# Matching a Mixed Surface: Substitutions in an Antibody Fv Against Bacterial uL23

## The site and the starting design

The target is ribosomal protein uL23 from Bacteria, a component of the large ribosomal subunit. The site poses a mixed chemical problem. Basic side chains crowd it, a few acidic ones sit among them, and a greasy strip runs between. A binder has to cover the strip while finding acceptable neighbours for charges of both signs. The binder here is an antibody Fv, a paired VH and VL.

Target sequence: MESRKIILKPVITEASTAELDNKRYTFDVDTRATKPQIKKAIEEVFDVKVIKLNVINVKGKPKRMGRYNGYTKKRRKAIVTLSADSKAIKIFEE

Starting design: VH: QVQLQESGAEVMKPGASVKISCKATGYTFTSYTIEWMKQRPGGGLEYIGEIEIRDGEKYYNEKFKGKATFTADTSSNTAYMQLSSLTSEDSAVYYCARSKVAIDYWGQGTTLTVSS VL: DIELTQSPATLSVTPGDSVSLSCRASQSIVLHLHWYQQKSHEPPRLLIKYIATRASGIPSRFSGSGSGTDFTLSINSVETEDFGMYFCGQDPTDTITFGGGTKLEIK

Computed backbone of the complex, before any changes:
């Protein structure tokens, strides 16, 4: 799985913003991505050093799309902790 | 050091085909995708498509389906784009570029002139 | 396909000025917005990836920002080597698209 396709979007909430001082960053990621793939993708995309990775799976919700009955896509969240000497991920800063 | 070396400028007649090469050095060719772009004089960039070198999977911009064909040779670290049924609208500079997380290195460009 | 509209088409400045170049998307772009520089008779080079991350070797006078549909490349204190074309590009779908470019030229 290609690294640029693994990281879907930054998760920016009051809670995740509070974690930036601890070098912790939260992302939505591809539901098929493994922990090693997610770590490599974050490190390659942002040129940072990840020392800890936690992953949370979020269930899809029922939906209708015209003739389709199904579920919203499951979500997979990754919480990465960077090493103390790593640079920050700047898209979270204003 | 990463380098993509494209084949030299081409002058072609309408209706012909041309094959542009893109030789990669300085990195693991099979770990990256090769992207192809077109730039006409005055200058906007158009994306033609890509080939993922690891598995040969290809994607073509709908605008270029039937015009462009991608191949690669991993033994020579070279990607190729063939353009068929050339018209004057195909006159442009053609770039190959590599990507993994973003397009980061571009070839020097191949100038194609199609004239009668 | 996502259209990228860059403005202005041309910026005329003197070295030492600070400038901002705009890229507006027809649909929201979450993360996959990149900036490229193309000098005359050269291929493009990557300046900024993923909205705000400078590519290797890019001077700190270049910075990127934005979210949603509005993105900005900033150049603090333009140097003579910075004149040329600047493109934004995006790749969140299978079809990559580029803006029409902003020409940065000497006044």
């Amino acid at each position: 799985m290609e690294s640029r396709k693994i990281i879907l979007k930054p998760v920016i909430t009051e809670a995740s913003t509070a974690e930036l001082d601890n070098k912790r960053y939260t992302f939505d990621v591809d539901t098929r991505a493994t922990k090693p793939q997610i770590k490599k993708a974050i490190e390659e995309v942002f040129d940072v050093k990840v020392i800890k990775l936690n992953v949370i799976n979020v269930k899809g919700k029922p939906k209708r799309m015209g003739r389709y009955n199904g579920y919203t896509k499951k979500r997979r969240k990754a919480i990465v902790t960077l090493s103390a000497d790593s640079k920050a991920i700047k898209i979270f800063e204003e | 050091q990463v380098q993509l070396q494209e084949s030299g400028a081409e002058v072609m007649k309408p209706g012909a085909s041309v094959k542009i090469s893109c030789k990669a050095t300085g990195y693991t060719f099979t770990s990256y995708t090769i992207e192809w772009m077109k730039q006409r004089p005055g200058g906007g960039l158009e994306y033609i498509g890509e080939i993922e070198i690891r598995d040969g999977e290809k994607y073509y911009n709908e605008k270029f389906k039937g015009k462009a064909t991608f191949t690669a040779d991993t033994s020579s670290n070279t990607a190729y784009m063939q353009l068929s049924s050339l018209t004057s609208e195909d006159s442009a500079v053609y770039y190959c570029a590599r990507s993994k997380v973003a397009i980061d290195y571009w070839g020097q460009g191949t100038t194609l002139t199609v004239s009668s | 396909d996502i259209e990228l509209t860059q403005s202005p088409a041309t910026l005329s400045v003197t070295p030492g000025d600070s400038v901002s170049l705009s890229c507006r998307a027809s649909q929201s772009i979450v993360l996959h917005l990149h900036w490229y520089q193309q000098k005359s008779h050269e291929p493009p080079r990557l300046l900024i990836k993923y909205i705000a991350t400078r590519a290797s070797g890019i001077p700190s006078r270049f910075s990127g920002s934005g979210s949603g549909t509005d993105f900005t490349l900033s150049i603090n204190s333009v140097e003579t080597e910075d004149f040329g074309m600047y493109f934004c590009g995006q790749d969140p779908t299978d079809t990559i698209t580029f803006g029409g470019g902003t020409k940065l030229e000497i006044k």

H: and L: mark the binder's heavy and light chains, numbered sequentially along each chain as shown; target residues are always called target residues. Both the structures and the binding effects described here are computational predictions, and none has been measured.

In the starting model, H:E35, H:E50 and L:D91 form salt bridges with target R4, and L:H32 hydrogen-bonds to that residue's backbone. H:V101 and L:Y50 cover target V45, L:L31 lies against target I7 and F46, and L:I51 meets target I91. L:K49 pairs with target D47, while H:K100 pairs with target E44. H:E50 and H:E52 both sit near target E2, which shares their negative charge.

## The light-chain rim and the surroundings of R4

The first mutant carries L:R54->Y, in CDR-L2. It is predicted to bind about as tightly as the template, which stays as it is. R54 makes only marginal contact with target D47, and Y54 makes equally marginal contact with target K90. A small role at the edge of the interface would explain why exchanging a charged chain for an aromatic one changes so little.

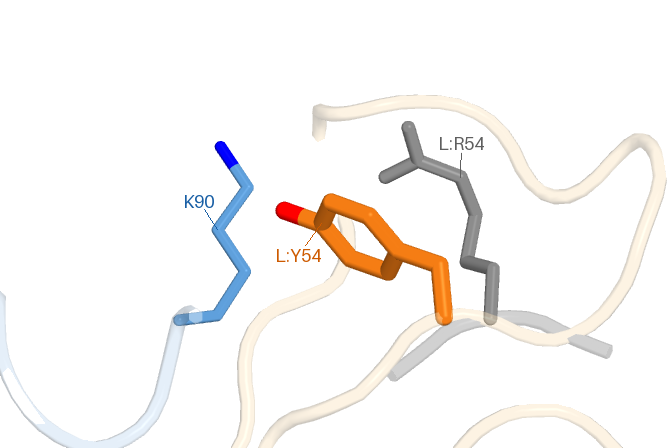
L:R54->Y with target K90; the old side chain is gray, the new one orange and the target residue blue. Here and below, any dashes link polar atoms that lie close in one sampled model; a bond that most other predictions lack is treated as absent in the text.

The next mutant joins L:H32->V + L:D91->S, in CDR-L1 and CDR-L3. It is predicted to bind more weakly, and the template is kept. H32 hydrogen-bonds to the backbone of target R4 and lies against it, while D91 forms a salt bridge with the same residue. The replacements cannot be placed reliably in the model. Valine's side chain cannot hydrogen-bond and serine carries no charge, so poorer contact with R4 is a plausible cause, but the pair does not show which change matters.

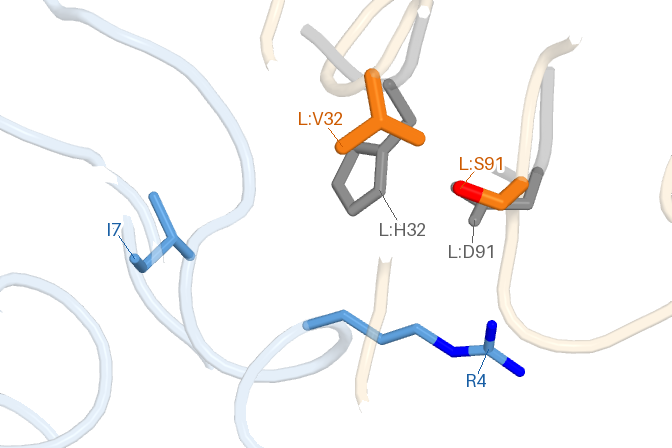
L:H32->V and L:D91->S near target R4 and I7, with the mutant laid onto the earlier design's pose.

H:E50->D, in CDR-H2, shortens an acidic side chain by one carbon. No change in binding is predicted, and the template stands. E50 has a salt bridge with target R4 but also lies near the like-charged target E2; D50 has no lasting contact with the target. One inference is that the lost attraction and the relieved repulsion roughly cancel.

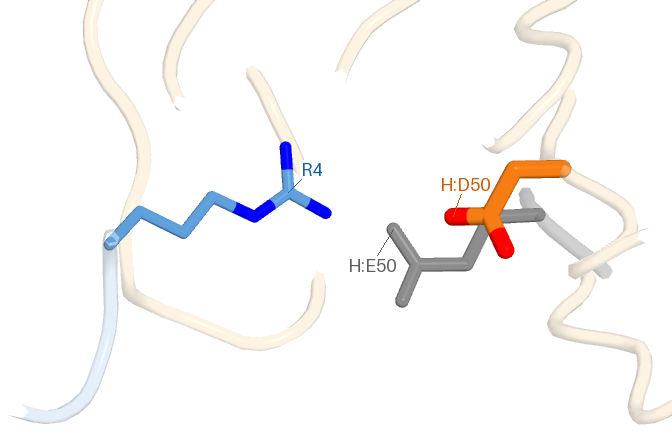
H:E50->D near target R4.

## Heavy CDR3 and light CDR1 over the hydrophobic strip

H:V101->T + L:L31->F changes one residue in CDR-H3 and one in CDR-L1. The modelled interface deteriorates, so neither substitution is carried forward. V101 covers target E44 and V45, and L31 covers target I7 and F46; the model gives no dependable position for either new side chain. Threonine's hydroxyl may suit the contact with V45 less well than valine's methyl, though the pairing leaves this unproven.

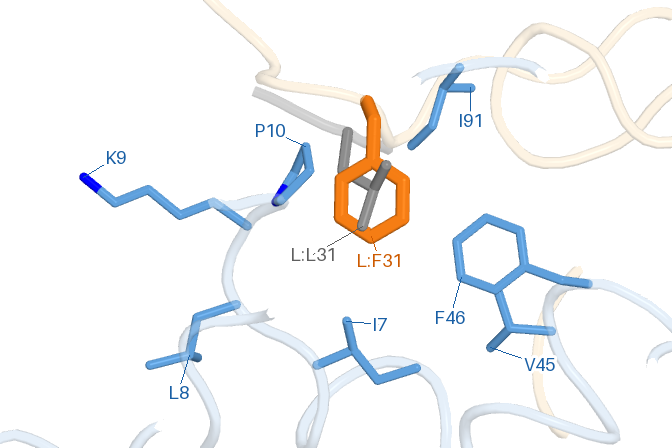
L:L31->F near target I7, L8, K9, P10, V45, F46 and I91.

H:S99->L + L:L31->F pairs the same CDR-L1 substitution with a different one in CDR-H3. This mutant is predicted to bind more tightly and becomes the template, with both substitutions carried forward. S99 only grazes target R4, whereas L99 rests against it. F31 extends the old contact with target I7 and F46 to L8, K9, P10 and I91. The salt bridges from H:E35 and H:E50 to R4 disappear, as does the closeness of H:K100 to the like-charged target K40. The larger nonpolar surface probably outweighs the lost ion pairs, but the two substitutions cannot be credited separately.

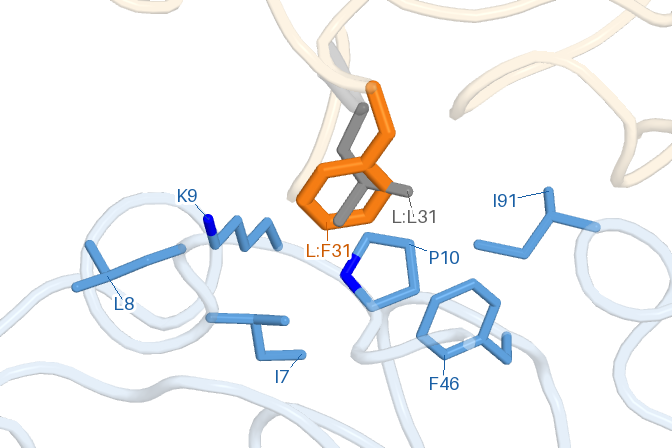
L:L31->F near target I7, L8, K9, P10, F46 and I91.

H:E52->N + L:R54->L removes a charge from each of the two CDR2 loops. The pair is predicted to boost binding, and both substitutions join the template. E52 lies near target E2, and N52 keeps a light contact there without the negative charge. R54 has slight contacts with target D47 and K90, of which L54 retains only the one with D47. Relief of repulsion at E2 is a reasonable inference, although the contribution of L54 is not isolated.

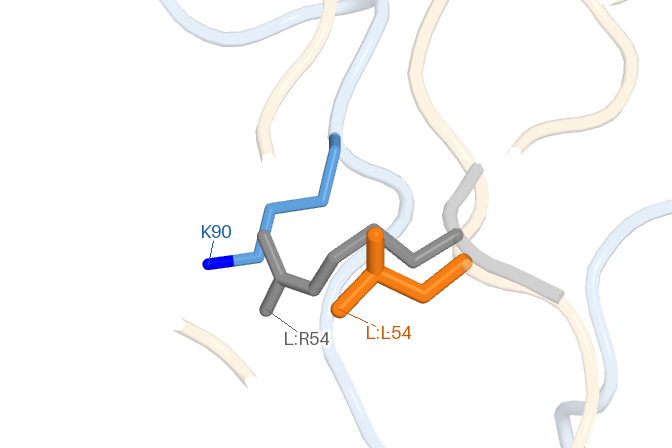
L:R54->L near target K90.

H:V101->R + L:F31->Y puts a charged side chain in CDR-H3 and a hydroxyl on the CDR-L1 aromatic ring. It is predicted to bind far more weakly, and the template is unchanged. V101 covers target E44 and V45; F31 covers target I7, K9, P10, F46 and I91. Neither replacement has a trustworthy position in the model. Both add polarity where the template offers nonpolar surface, which may be the cause, but their shares cannot be divided.

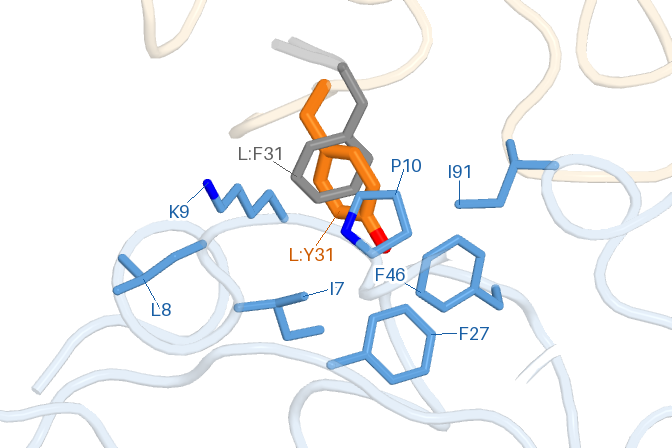
L:F31->Y near target I7, L8, K9, P10, F27, F46 and I91.

## K9, D47 and R4 beneath the light chain

L:V30->I, in CDR-L1, adds one carbon to a nonpolar side chain. Predicted binding holds level, and valine remains in the template. Both residues lie against target K9. The contact is much the same either way, so the extra carbon appears to find little new to cover.

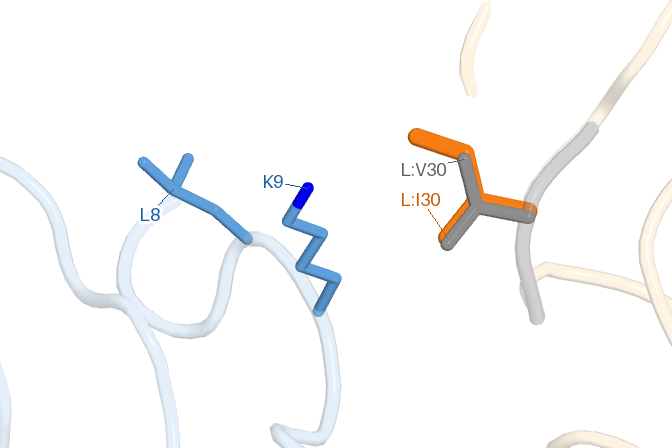
L:V30->I near target L8 and K9.

L:K49->L + L:T53->I replaces a framework lysine and a CDR-L2 threonine with nonpolar residues. Together they are predicted to diminish binding severely, and the template is retained. K49 forms a salt bridge with target D47 and hydrogen-bonds to the backbone of target E44, while T53 rests against target F46. The new side chains are not confidently placed. Leucine can neither pair with D47 nor hydrogen-bond through its side chain, which offers a likely reason, though T53->I may also contribute.

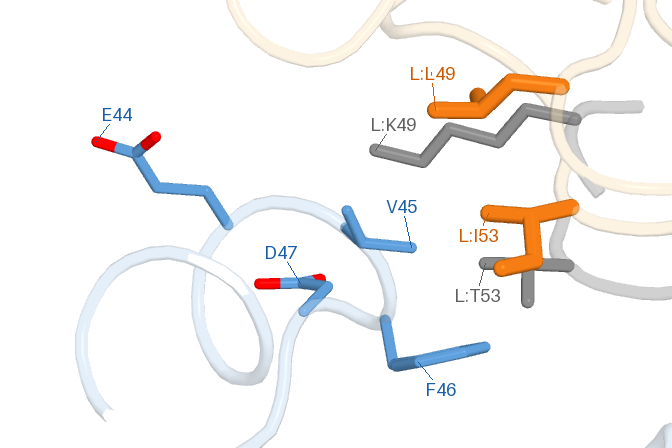
L:K49->L and L:T53->I near target E44, V45, F46 and D47.

L:D91->I, in CDR-L3, exchanges an acid for a branched nonpolar residue. The modelled interface improves, and I91 enters the template. In this template D91 reaches target R4 through a backbone hydrogen bond, and I91 merely skims the same residue. An acid beside an arginine would ordinarily look favourable, so these contacts do not explain the gain. Because the substitution is made alone, however, the predicted effect belongs to it.

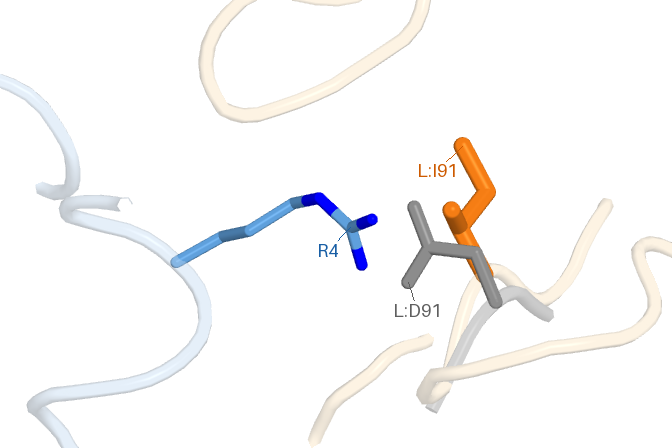
L:D91->I near target R4.

## The heavy chain and CDR-L1 around R4

H:T33->I + L:T95->P alters CDR-H1 and CDR-L3. This mutant is predicted to bind more weakly, leaving the template in place. T33 has no lasting target contact, while I33 lightly meets target E2 and R4; position 95 has no lasting contact before or after. A nonpolar side chain may gain little beside two charged ones, but the contacts do not really account for the loss.

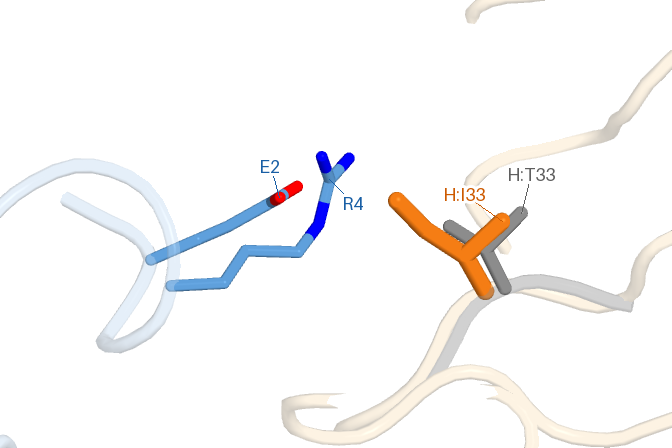
H:T33->I near target E2 and R4.

H:L99->I + H:K100->W reshapes the tip of CDR-H3. A large loss of binding is predicted, and the template does not change. I99 still rests against target R4. K100 lies along target E44, whereas W100 covers S3, K40 and E44, hydrogen-bonds to S3 and makes a backbone-to-backbone hydrogen bond with R4. Salt bridges from H:E35 and H:E50 to R4 also return, and L:H32 hydrogen-bonds to the backbone of target L8. Against these gains, L:A52 loses its contact with target K90 and I91. The bulky tryptophan may disturb the fit elsewhere, but the contact list alone would not predict so large a loss.

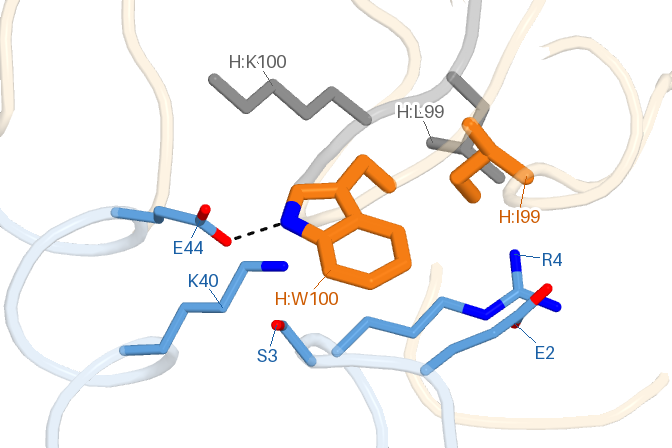
H:L99->I and H:K100->W near target E2, S3, R4, K40 and E44.

L:L33->V trims a nonpolar side chain in CDR-L1. It is predicted to bind more weakly, so L33 stays. Neither residue has lasting contact with the target. The effect is therefore probably indirect, perhaps through looser packing inside the binder, and the contacts cannot confirm this.

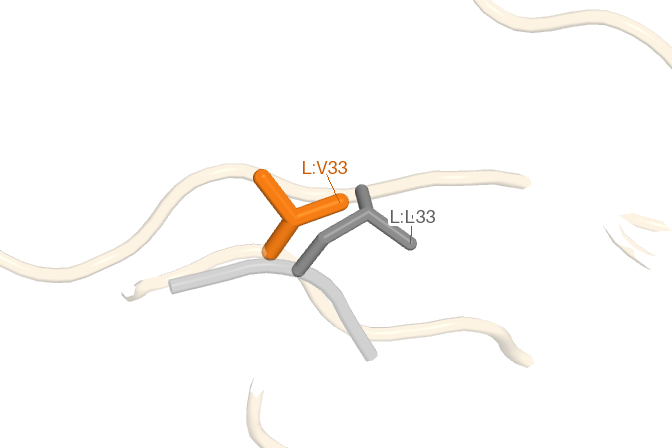
L:L33->V, with no target residue close enough to be drawn.

H:T33->I + L:H32->K combines a nonpolar residue in CDR-H1 with a basic one in CDR-L1. Binding is predicted to fall sharply, and the template persists. I33 again has only light contact with target E2 and R4. H32 lightly meets target R4, I7 and L8, while K32 hydrogen-bonds to the backbone of R4. Even with that bond, another positive charge close to R4 is plausibly unwelcome, though the share due to T33->I remains unknown.

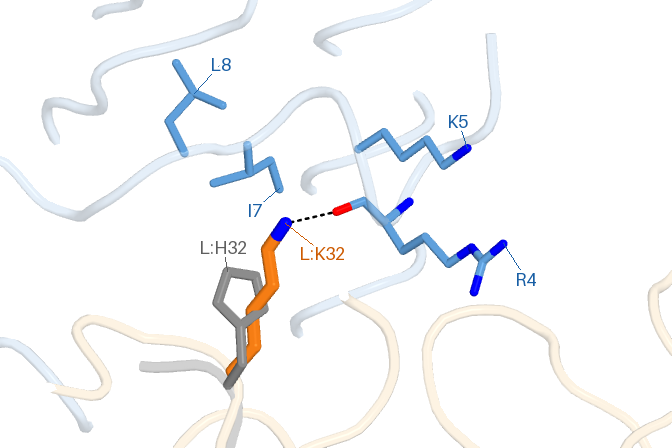
L:H32->K near target R4, K5, I7 and L8.

## Light CDR2 and CDR1 against the helices and strand

L:K49->L + L:L54->A removes the framework lysine's charge and shortens a CDR-L2 side chain. The mutant is predicted to bind far more weakly, and the template is kept. K49 again supplies the salt bridge with target D47 and the hydrogen bond to the backbone of target E44; L54 only brushes target D47 and K87. Neither replacement is placed with confidence. Loss of the lysine's polar contacts is the likelier cause, given how little L54 touches, but the pair does not prove it.

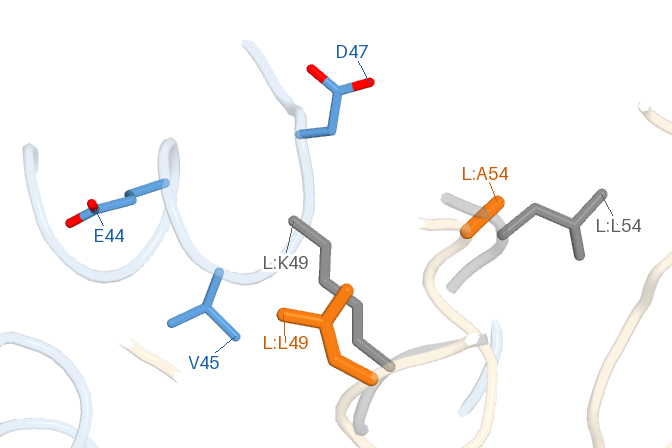
L:K49->L and L:L54->A near target E44, V45 and D47.

L:Y50->D + L:I51->A changes two neighbours in CDR-L2. The modelled interface deteriorates badly, and both original residues remain. Y50 covers target V45 and I51 covers target I91, while the model cannot settle where D50 and A51 lie. A small charged residue and a very small nonpolar one offer less greasy surface to these partners, which probably weakens the fit, although the separate effects are unknown.

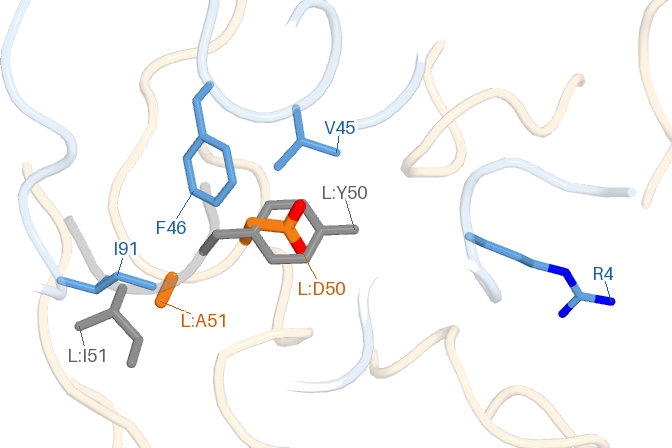
L:Y50->D and L:I51->A near target R4, V45, F46 and I91.

L:F31->V + L:T93->P alters CDR-L1 and CDR-L3. Much weaker binding is predicted, and the template stays. F31 spans target I7, K9, P10, F46 and I91, but V31 keeps only P10. At position 93, a light contact with target R4 and K5 becomes firmer contact with K5 alone, and H:K100 loses its contact with target E44. The smaller side chain's reduced coverage is a plausible reason, with the proline's part unresolved.

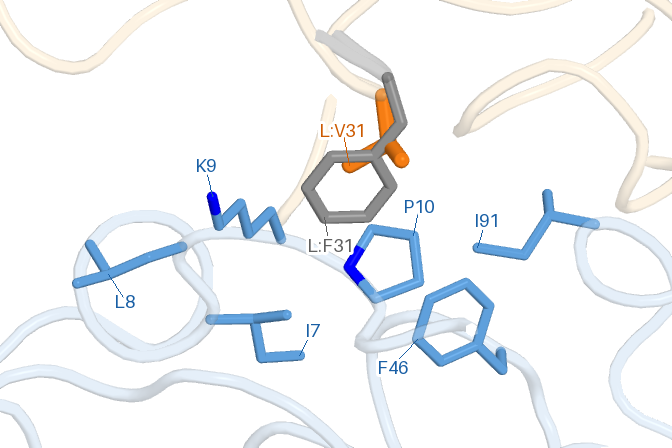
L:F31->V near target I7, L8, K9, P10, F46 and I91.

The best design overall is therefore the template containing H:E52->N, H:S99->L, L:L31->F, L:R54->L and L:D91->I. It is predicted to bind far more tightly than the starting design, and its interface is modelled with moderate confidence.

Final design: VH: QVQLQESGAEVMKPGASVKISCKATGYTFTSYTIEWMKQRPGGGLEYIGEINIRDGEKYYNEKFKGKATFTADTSSNTAYMQLSSLTSEDSAVYYCARLKVAIDYWGQGTTLTVSS VL: DIELTQSPATLSVTPGDSVSLSCRASQSIVFHLHWYQQKSHEPPRLLIKYIATLASGIPSRFSGSGSGTDFTLSINSVETEDFGMYFCGQIPTDTITFGGGTKLEIK

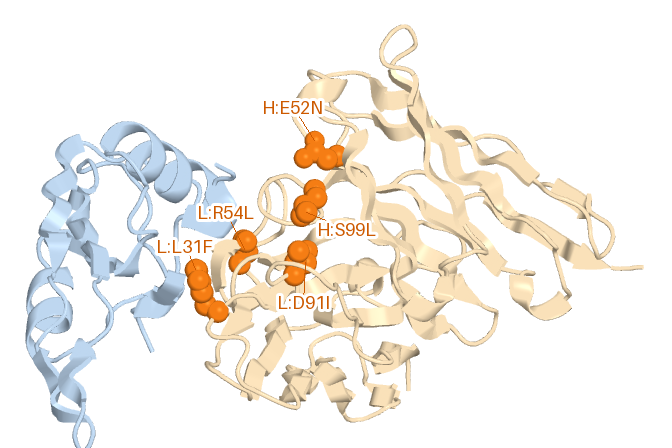
The whole final complex, with the target pale blue, the binder pale orange and the side chains that differ from the start shown as orange spheres.

## What this target wants from a binder

The predictions favor a broad nonpolar surface over the strip formed by target I7, P10, V45, F46 and I91. L:F31 is the centrepiece: tyrosine and valine there both appear in much weaker predicted pairs. Phenylalanine itself occurs in one weaker and one tighter pair, so its value may depend on its partners. H:V101 should stay nonpolar, since threonine and arginine both accompany predicted losses. L:Y50 and L:I51 appear to need their size and nonpolar surface, although they are tested only together. At L:30, valine and isoleucine serve equally well.

Charge is wanted in particular places. L:K49 faces target D47, and both pairs that replace it with leucine are predicted to be far weaker. Near target R4, acids seem less necessary than simple charge matching suggests: H:E50->D is neutral, and L:D91->I alone is predicted to help. H:L99 offers R4 a nonpolar neighbour, and H:N52 avoids placing an acid near target E2, though both arrive in pairs.

The predictions also advise against valine or lysine at L:H32, isoleucine at H:T33 and tryptophan at H:K100, with the caution that each is tried only in combination. L:L33 is worth keeping even without touching the target, because trimming it alone is predicted to weaken binding. A longer list of contacts is not by itself a sign of a better binder.